The target is an Imm33 domain-containing immunity protein from Enterovibrio, or one domain of it: MTQHTELNGNSSHSPILLGYVIVNKKLIDDGKSIGYFYRETPDSSEDSGWRFFTGEETQEFVDNAENFVLYSASKLAALHPAILPFLGLNAPVELEWYEDDYVLVEEA

The starting binder is a nanobody: QVQLQESGGGLVQAGGSLRLSCVASGRTLGLLVIVWFRQAPGKERKFVAAILGDSTEYAESVKGRFTISRDNAKNTVHLQMNSLKPEDTAVYYCHSASFSDRRPYWGKGTQVTVSS

The predicted pose of the binder on its target:
């Protein structure tokens, strides 16, 4: 059978070949939606460069590393499938949720 | 500005253990992703392990043998290296960047030599 919805591979669901992501724990633990994410260039391939946020964080929240976790890109995409089409974009890139889809932030 | 200093390297026989330390100054470790890299002579620097808050990641070659941990009270990250093999011989570097501040910082490195 063809994988009519498995656009990321057919070997029983091929893993996304990205390094770890950094993600606000609320996106994993509390069911919050991803409202903002960006990719920066890391110093190693084990870091994908992707960082994920609700979009409503204060600076004080962001400055506290205990609010964030290193996470698998493929596991995060399984929880939040809407990010999947963007994960291949090269750094630098920023995306924010607007109305019904993610839009590129063009002034970075 | 962050400054990093590694310690704890040395000469050890295969099967032995070492504990590396990375002390940060100028900024709290709670704001940083701390990464251990290693570089063998004539080879590229390779990822070993990373820690952010309570979460960790490991290179496959060291999983189950190495443990990264953080002591926030002492602003120190440790790398406990067990069941050491000759292929673990390298200079080990501590590296940090805040993920909202893209200034990478590197320590000077500490030599680990594992004899067979």
């Amino acid at each position: 059978m063809t994988q009519h919805t498995e656009l990321n591979g057919n070997s029983s669901h091929s893993p996304i070949l990205l390094g770890y992501v950094i993600v606000n724990k609320k996106l994993i633990d509390d069911g919050k939606s991803i409202g903002y994410f960006y990719r920066e260039t890391p110093d190693s391939s084990e870091d994908s460069g992707w960082r994920f946020f609700t979009g409503e964080e204060t600076q004080e929240f962001v400055d506290n590393a205990e609010n964030f976790v290193l996470y698998s890109a493929s596991k995060l995409a399984a929880l939040h499938p809407a990010i999947l089409p963007f994960l291949g974009l090269n750094a630098p890139v920023e995306l924010e949720w607007y109305e019904d889809d993610y839009v590129l932030v063009e002034e970075a | 500005q962050v400054q990093l200093q590694e310690s704890g390297g040395g000469l050890v026989q295969a099967g032995g253990s070492l504990r590396l330390s990375c002390v940060a100054s100028g900024r709290t470790l709670g704001l940083l992703v701390i990464v251990w890299f290693r570089q063998a002579p004539g080879k590229e620097r390779k990822f070993v392990a990373a820690i952010l808050g309570d979460s960790t990641e490991y290179a496959e070659s060291v999983k189950g043998r190495f443990t990264i941990s953080r002591d926030n009270a002492k602003n120190t990250v440790h790398l406990q290296m067990n069941s050491l093999k000759p292929e673990d011989t390298a200079v080990y570097y501590c590296h940090s960047a805040s993920f909202s501040d893209r200034r990478p910082y590197w320590g000077k490195g500490t030599q680990v030599t594992v004899s067979s």

The site combines hydrophobic target residues, including Ile22, Phe53, Phe68 and Leu70, with acidic ones such as Glu40, Asp43, Asp63 and Glu94. Numbering is sequential along each chain, not by an antibody scheme. All structures and effects on binding here are computed, not measured.

## Candidate 1: position 102

With lysine in place of Arg102, binding is predicted to be looser than in the starting design, our first running best. This CDR3 arginine forms a salt bridge with target Glu40. Lysine keeps the charge yet yields no reliable model of the complex, suggesting that charge alone is insufficient.

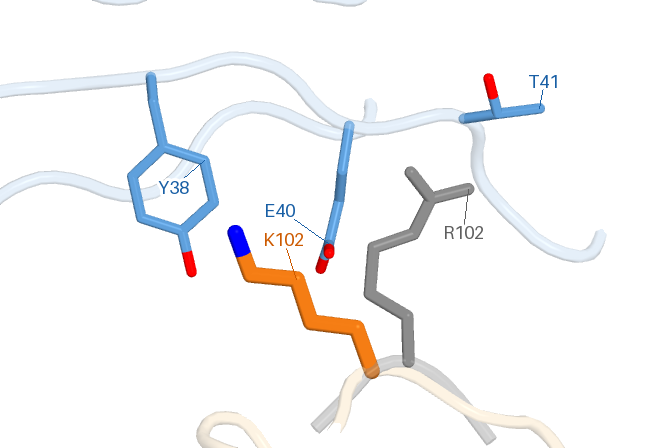
Lysine (orange) in place of Arg102 (gray), with target Tyr38, Glu40 and Thr41 (blue). The close-ups each come from a single predicted structure, whose polar contacts are dashed; the description keeps to bonds found in a majority of the models.

## Candidate 2: positions 51 and 99

The binder takes valine in place of Ile51 and tyrosine in place of Phe99, and predicted binding suffers. Ile51 only grazes target Leu70, whereas Phe99 nestles among target Ile22, Phe53, Val62 and Phe68. A hydroxyl may suit that hydrophobic patch poorly, but the variant cannot be placed reliably and neither replacement is isolated.

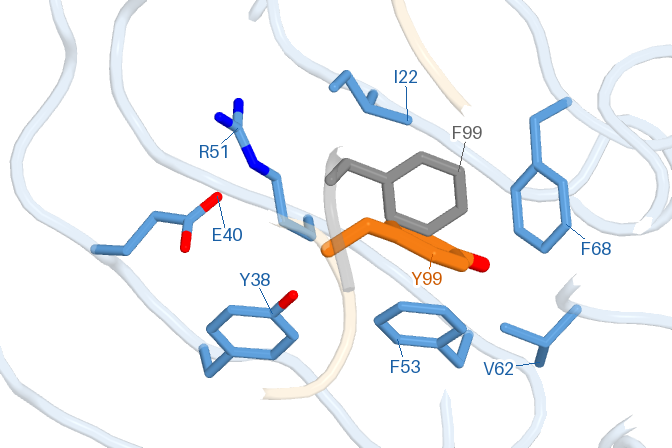
Tyrosine in place of Phe99, with target Ile22, Phe53, Val62 and Phe68.

## Candidate 3: positions 51, 52 and 55

The variant with phenylalanine in place of both Ile51 and Leu52, and leucine in place of Ser55, is expected to lose much affinity. In CDR2, Leu52 lies against target Ile22, Ala65 and residues 68 to 70, while Ser55 hydrogen-bonds to the target's Leu70 backbone. No dependable pose emerges, but the rings may crowd this strand, and leucine lacks serine's hydroxyl.

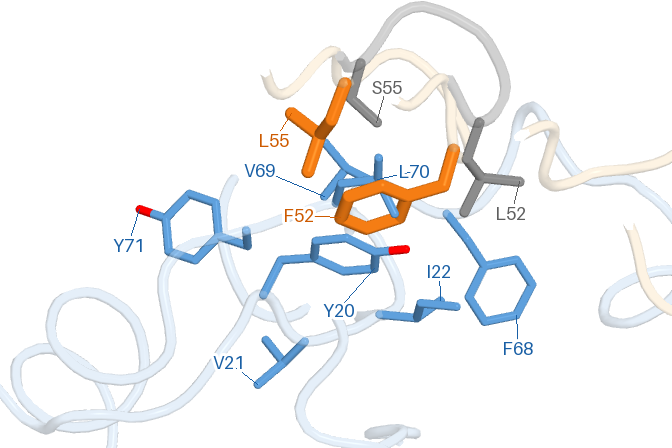
Phenylalanine in place of Leu52 and leucine in place of Ser55, overlaid on the earlier pose beside target Phe68, Val69 and Leu70.

## Candidate 4: positions 52, 99 and 102

Threonine in place of Leu52, tryptophan in place of Phe99 and leucine in place of Arg102 give far looser predicted binding. The new contacts are uncertain. Polarity or bulk against the hydrophobic patch could contribute, as could removing the charge that pairs with target Glu40.

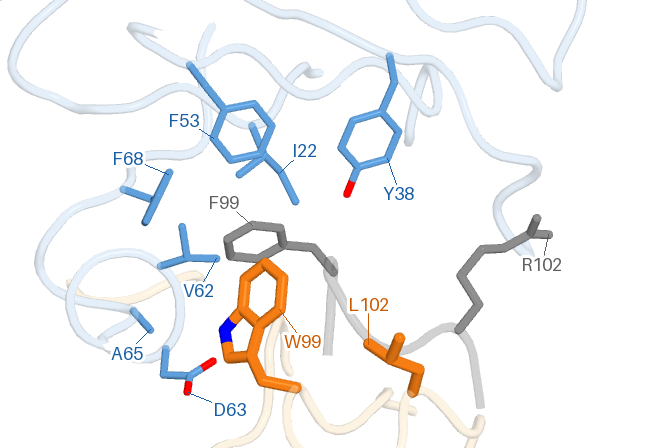
Tryptophan in place of Phe99 and leucine in place of Arg102, overlaid on the earlier pose beside target Tyr38, Phe53 and Phe68.

## Candidate 5: position 102

Putting aspartate in place of Arg102 impairs modelled binding. The complex is unresolved, but an acid would plausibly repel the arginine's former partner, target Glu40.

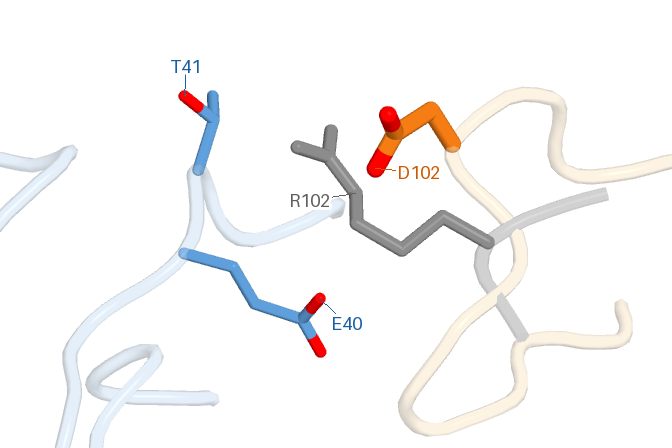
Aspartate in place of Arg102, with target Glu40 and Thr41.

## Candidate 6: positions 30, 55 and 100

With proline in place of Gly30, arginine in place of Ser55 and histidine in place of Ser100, expected affinity falls sharply. Gly30 and Ser55 hydrogen-bond to the target backbone at Ala65 and Leu70, while Ser100 makes little contact. Disturbing those bonds may be costly, though there is no trustworthy pose to check.

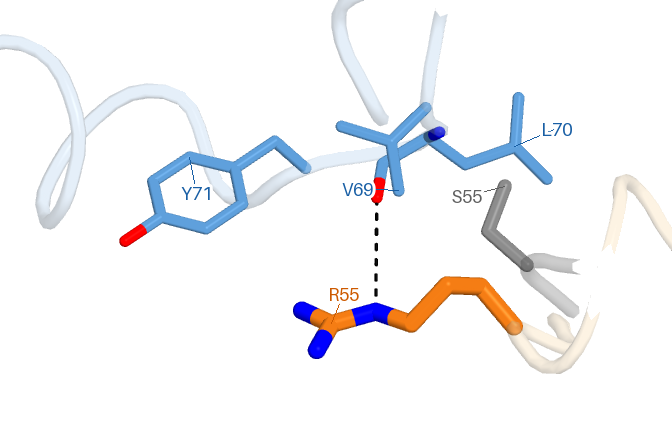
Arginine in place of Ser55, with target Val69, Leu70 and Tyr71.

## Candidate 7: position 31

Aspartate in place of Leu31 is predicted to be about indistinguishable from the running best. Leucine rests against target Asp63, whereas aspartate only brushes it and target Ala65. That CDR1 contact seems dispensable, and the starting design stays.

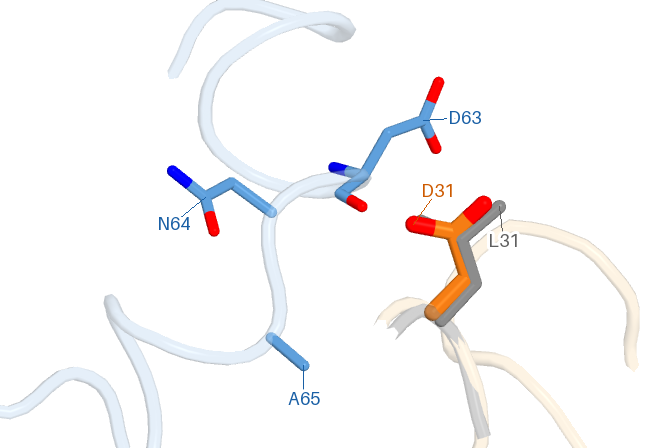
Aspartate in place of Leu31, with target Asp63, Asn64 and Ala65.

## Candidate 8: position 99

The binder takes leucine in place of Phe99, and predicted binding improves. Leucine keeps contact with target Phe53 and Phe68 and adds Arg51, giving up Ile22, Val62 and a hydrogen bond to Tyr38.

Nearby, binder Ser100 gains a hydrogen bond to target Gln59, and binder Arg102 settles against target Tyr38, switching its salt bridge from Glu40 to Glu94. The smaller side chain may let CDR3 seat itself better. This becomes the running best.

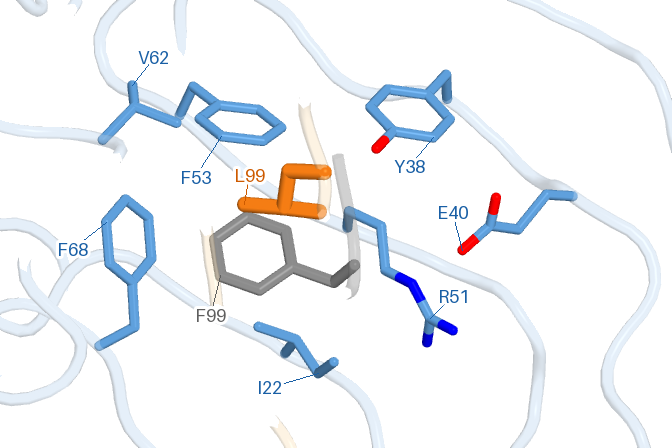
Leucine in place of Phe99, with target Arg51, Phe53 and Phe68.

## Candidate 9: position 100

The variant with arginine in place of Ser100 is expected to lose considerable affinity. Arginine keeps the hydrogen bond to target Gln59 and adds packing there and at Val62, but binder Leu99 loses target Arg51 and Phe53. The new contacts may come at the expense of that hydrophobic fit.

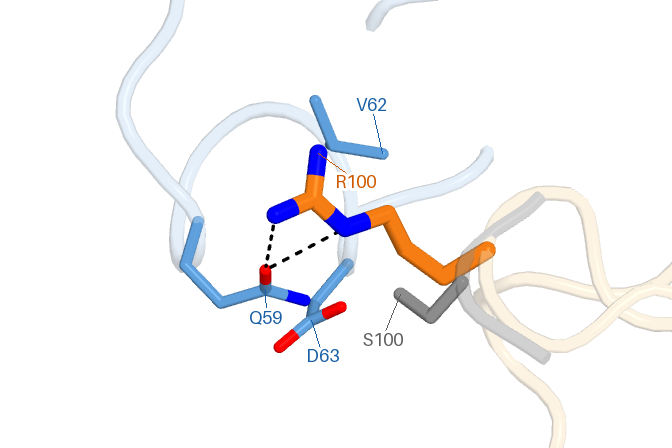
Arginine in place of Ser100, with target Gln59, Val62 and Asp63.

## Candidate 10: positions 32, 100 and 104

Valine in place of Leu32, arginine in place of Ser100 and lysine in place of Pro104 give far tighter predicted binding. Leu32 and Pro104 scarcely reach the target. Now Val32 meets target Asp63 and Ala65, while Lys104 forms a salt bridge with target Asp43 and a hydrogen bond to the Thr41 backbone. Arg100 trades the hydrogen bond to target Gln59 for a salt bridge with Asp63.

Since Arg100 alone scores poorly, the gain apparently needs one or both companions. All three enter the running best.

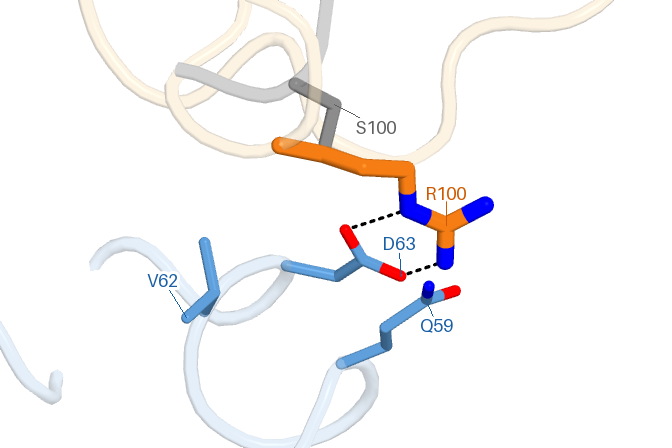
Arginine in place of Ser100, beside target Gln59, Val62 and Asp63.

## Candidate 11: positions 35 and 99

Putting threonine in place of Val35 and isoleucine in place of Leu99 greatly impairs modelled binding. Either residue at 35 only skims target Tyr20. Isoleucine gains target Phe53 but loses Ile22 and Arg51, and binder Val32 and Val33 lose contacts too. Branching nearer the backbone may fit poorly at 99, although threonine could also contribute.

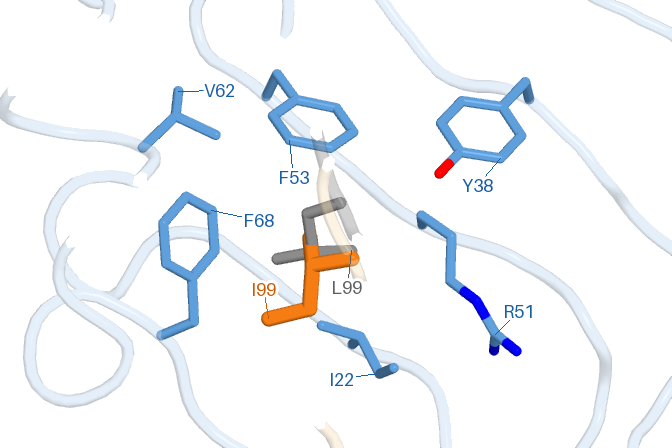
Isoleucine in place of Leu99, with target Ile22, Arg51, Phe53 and Phe68.

## Candidate 12: positions 54, 102 and 104

With arginine in place of Asp54, tryptophan in place of Arg102 and tyrosine in place of Lys104, expected affinity drops steeply. Replacing Asp54 removes a like charge near target Glu66, but the aromatics cannot keep the salt bridges to target Glu94 and Asp43. Those losses may dominate, though no reliable structure confirms it.

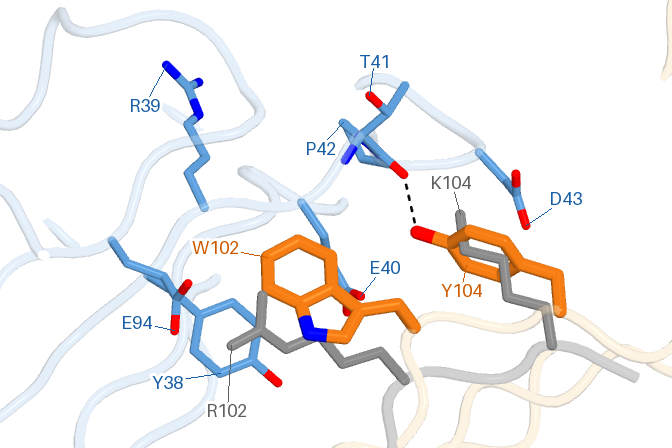
Tryptophan in place of Arg102 and tyrosine in place of Lys104, with target Tyr38, Asp43 and Glu94.

## Candidate 13: position 56

Methionine in place of Thr56 leaves predicted binding about level with the running best. Both side chains sit at the fringe of target Leu70, so the extra length appears to offer little. Threonine stays.

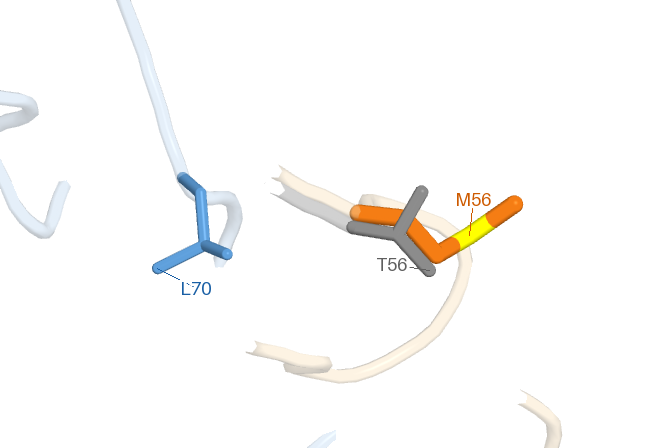
Methionine in place of Thr56, with target Leu70.

## Candidate 14: position 102

The binder takes histidine in place of Arg102, and computed binding weakens greatly. Histidine still lies against target Tyr38 and gains a hydrogen bond to Glu40, but loses the Tyr36 hydrogen bond and Glu94 salt bridge. Some CDR1 packing also disappears. Together with the lysine and aspartate results, this suggests that arginine's reach and charged guanidinium group both matter.

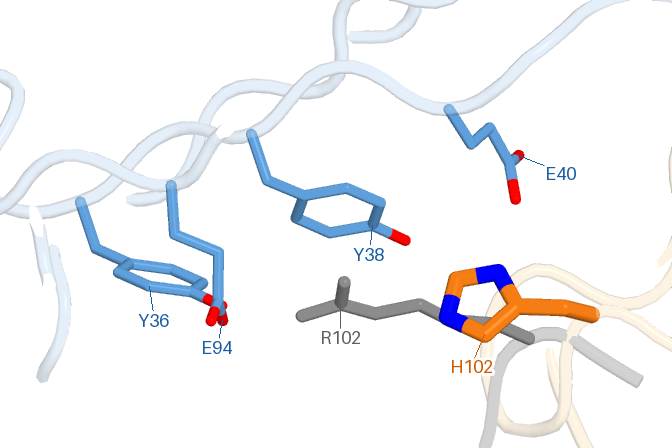
Histidine in place of Arg102, with target Tyr36, Tyr38, Glu40 and Glu94.

## Candidate 15: positions 30 and 100

The variant with lysine in place of both Gly30 and Arg100 is expected to lose much affinity. Position 30 remains peripheral, while Lys100 touches target Gln59 without the salt bridge to Asp63. Binder Val32 and Val33 also lose their packing, so the cost could arise in either loop.

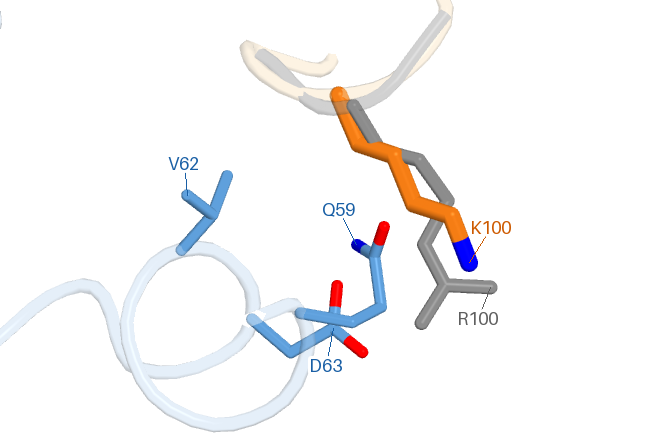
Lysine in place of Arg100, with target Gln59, Val62 and Asp63.

## Candidate 16: positions 52 and 55

Valine in place of Leu52 and threonine in place of Ser55 give tighter predicted binding. Valine releases target Ala65 but keeps the other hydrophobic contacts, and threonine preserves the hydrogen bond to target Leu70. Binder Gly53 gains a backbone hydrogen bond with target Ala65, perhaps because valine leaves room, and binder Asp54 no longer sits near target Glu66.

In CDR3, Leu99 regains target Phe53, and Arg100 loses its salt bridge but hydrogen-bonds through its backbone to target Tyr38. Both replacements are kept, their separate contributions unknown.

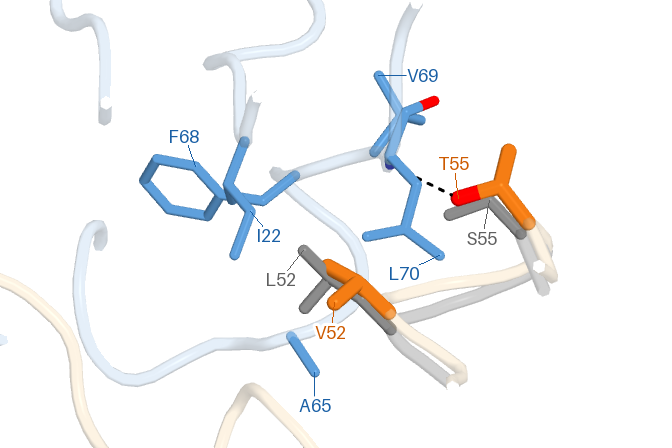
Valine in place of Leu52 and threonine in place of Ser55, with target Ile22, Ala65, Phe68, Val69 and Leu70.

## Candidate 17: positions 55 and 100

Putting leucine in place of Thr55 and alanine in place of Arg100 severely impairs predicted binding. Leucine touches target Val69 but loses the bond to Leu70. Alanine gives up arginine's packing against target Tyr36 and Val62 and its hydrogen bonds to target Tyr38, Glu57 and Gln59. Either loss could explain the result.

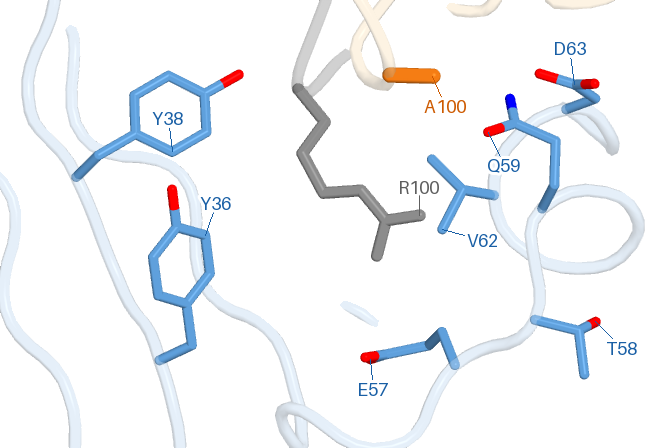
Alanine in place of Arg100, with target Tyr36, Tyr38, Glu57, Gln59 and Val62.

## What the target wants

The overall best is candidate 16, predicted to bind far better than the start: QVQLQESGGGLVQAGGSLRLSCVASGRTLGLVVIVWFRQAPGKERKFVAAIVGDTTEYAESVKGRFTISRDNAKNTVHLQMNSLKPEDTAVYYCHSASLRDRRKYWGKGTQVTVSS

It carries the replacements Val32, Val52, Thr55, Leu99, Arg100 and Lys104.

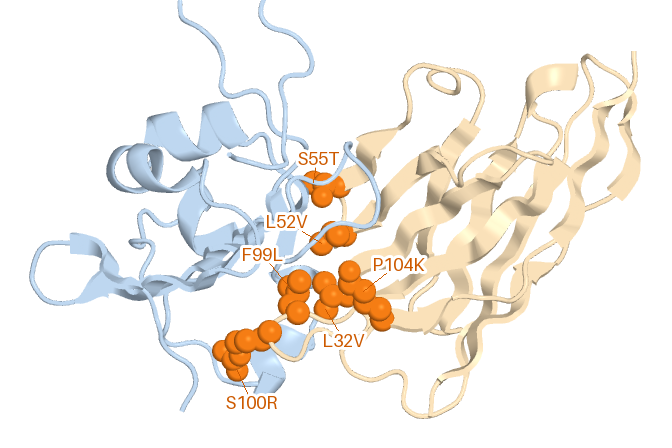
The final complex, with the target pale blue, the binder pale orange and the changed side chains as orange spheres.

The predictions favor modest aliphatic side chains against the target's hydrophobic patch: leucine at binder position 99 and valine at 52, with a small hydroxyl-bearing residue at 55 to bond to the target's Leu70 backbone. Toward the acidic residues, they favor arginine at 102 and the combination of Lys104, Val32 and Arg100, whose arginine is unfavorable when introduced alone.

They argue against replacing Arg102, even with lysine. On the weaker evidence of combined replacements, they also disfavor bulky residues at 52 and 55, and tyrosine, tryptophan or isoleucine at 99. Binder positions 31 and 56 tolerate the replacements tried, without predicted gain.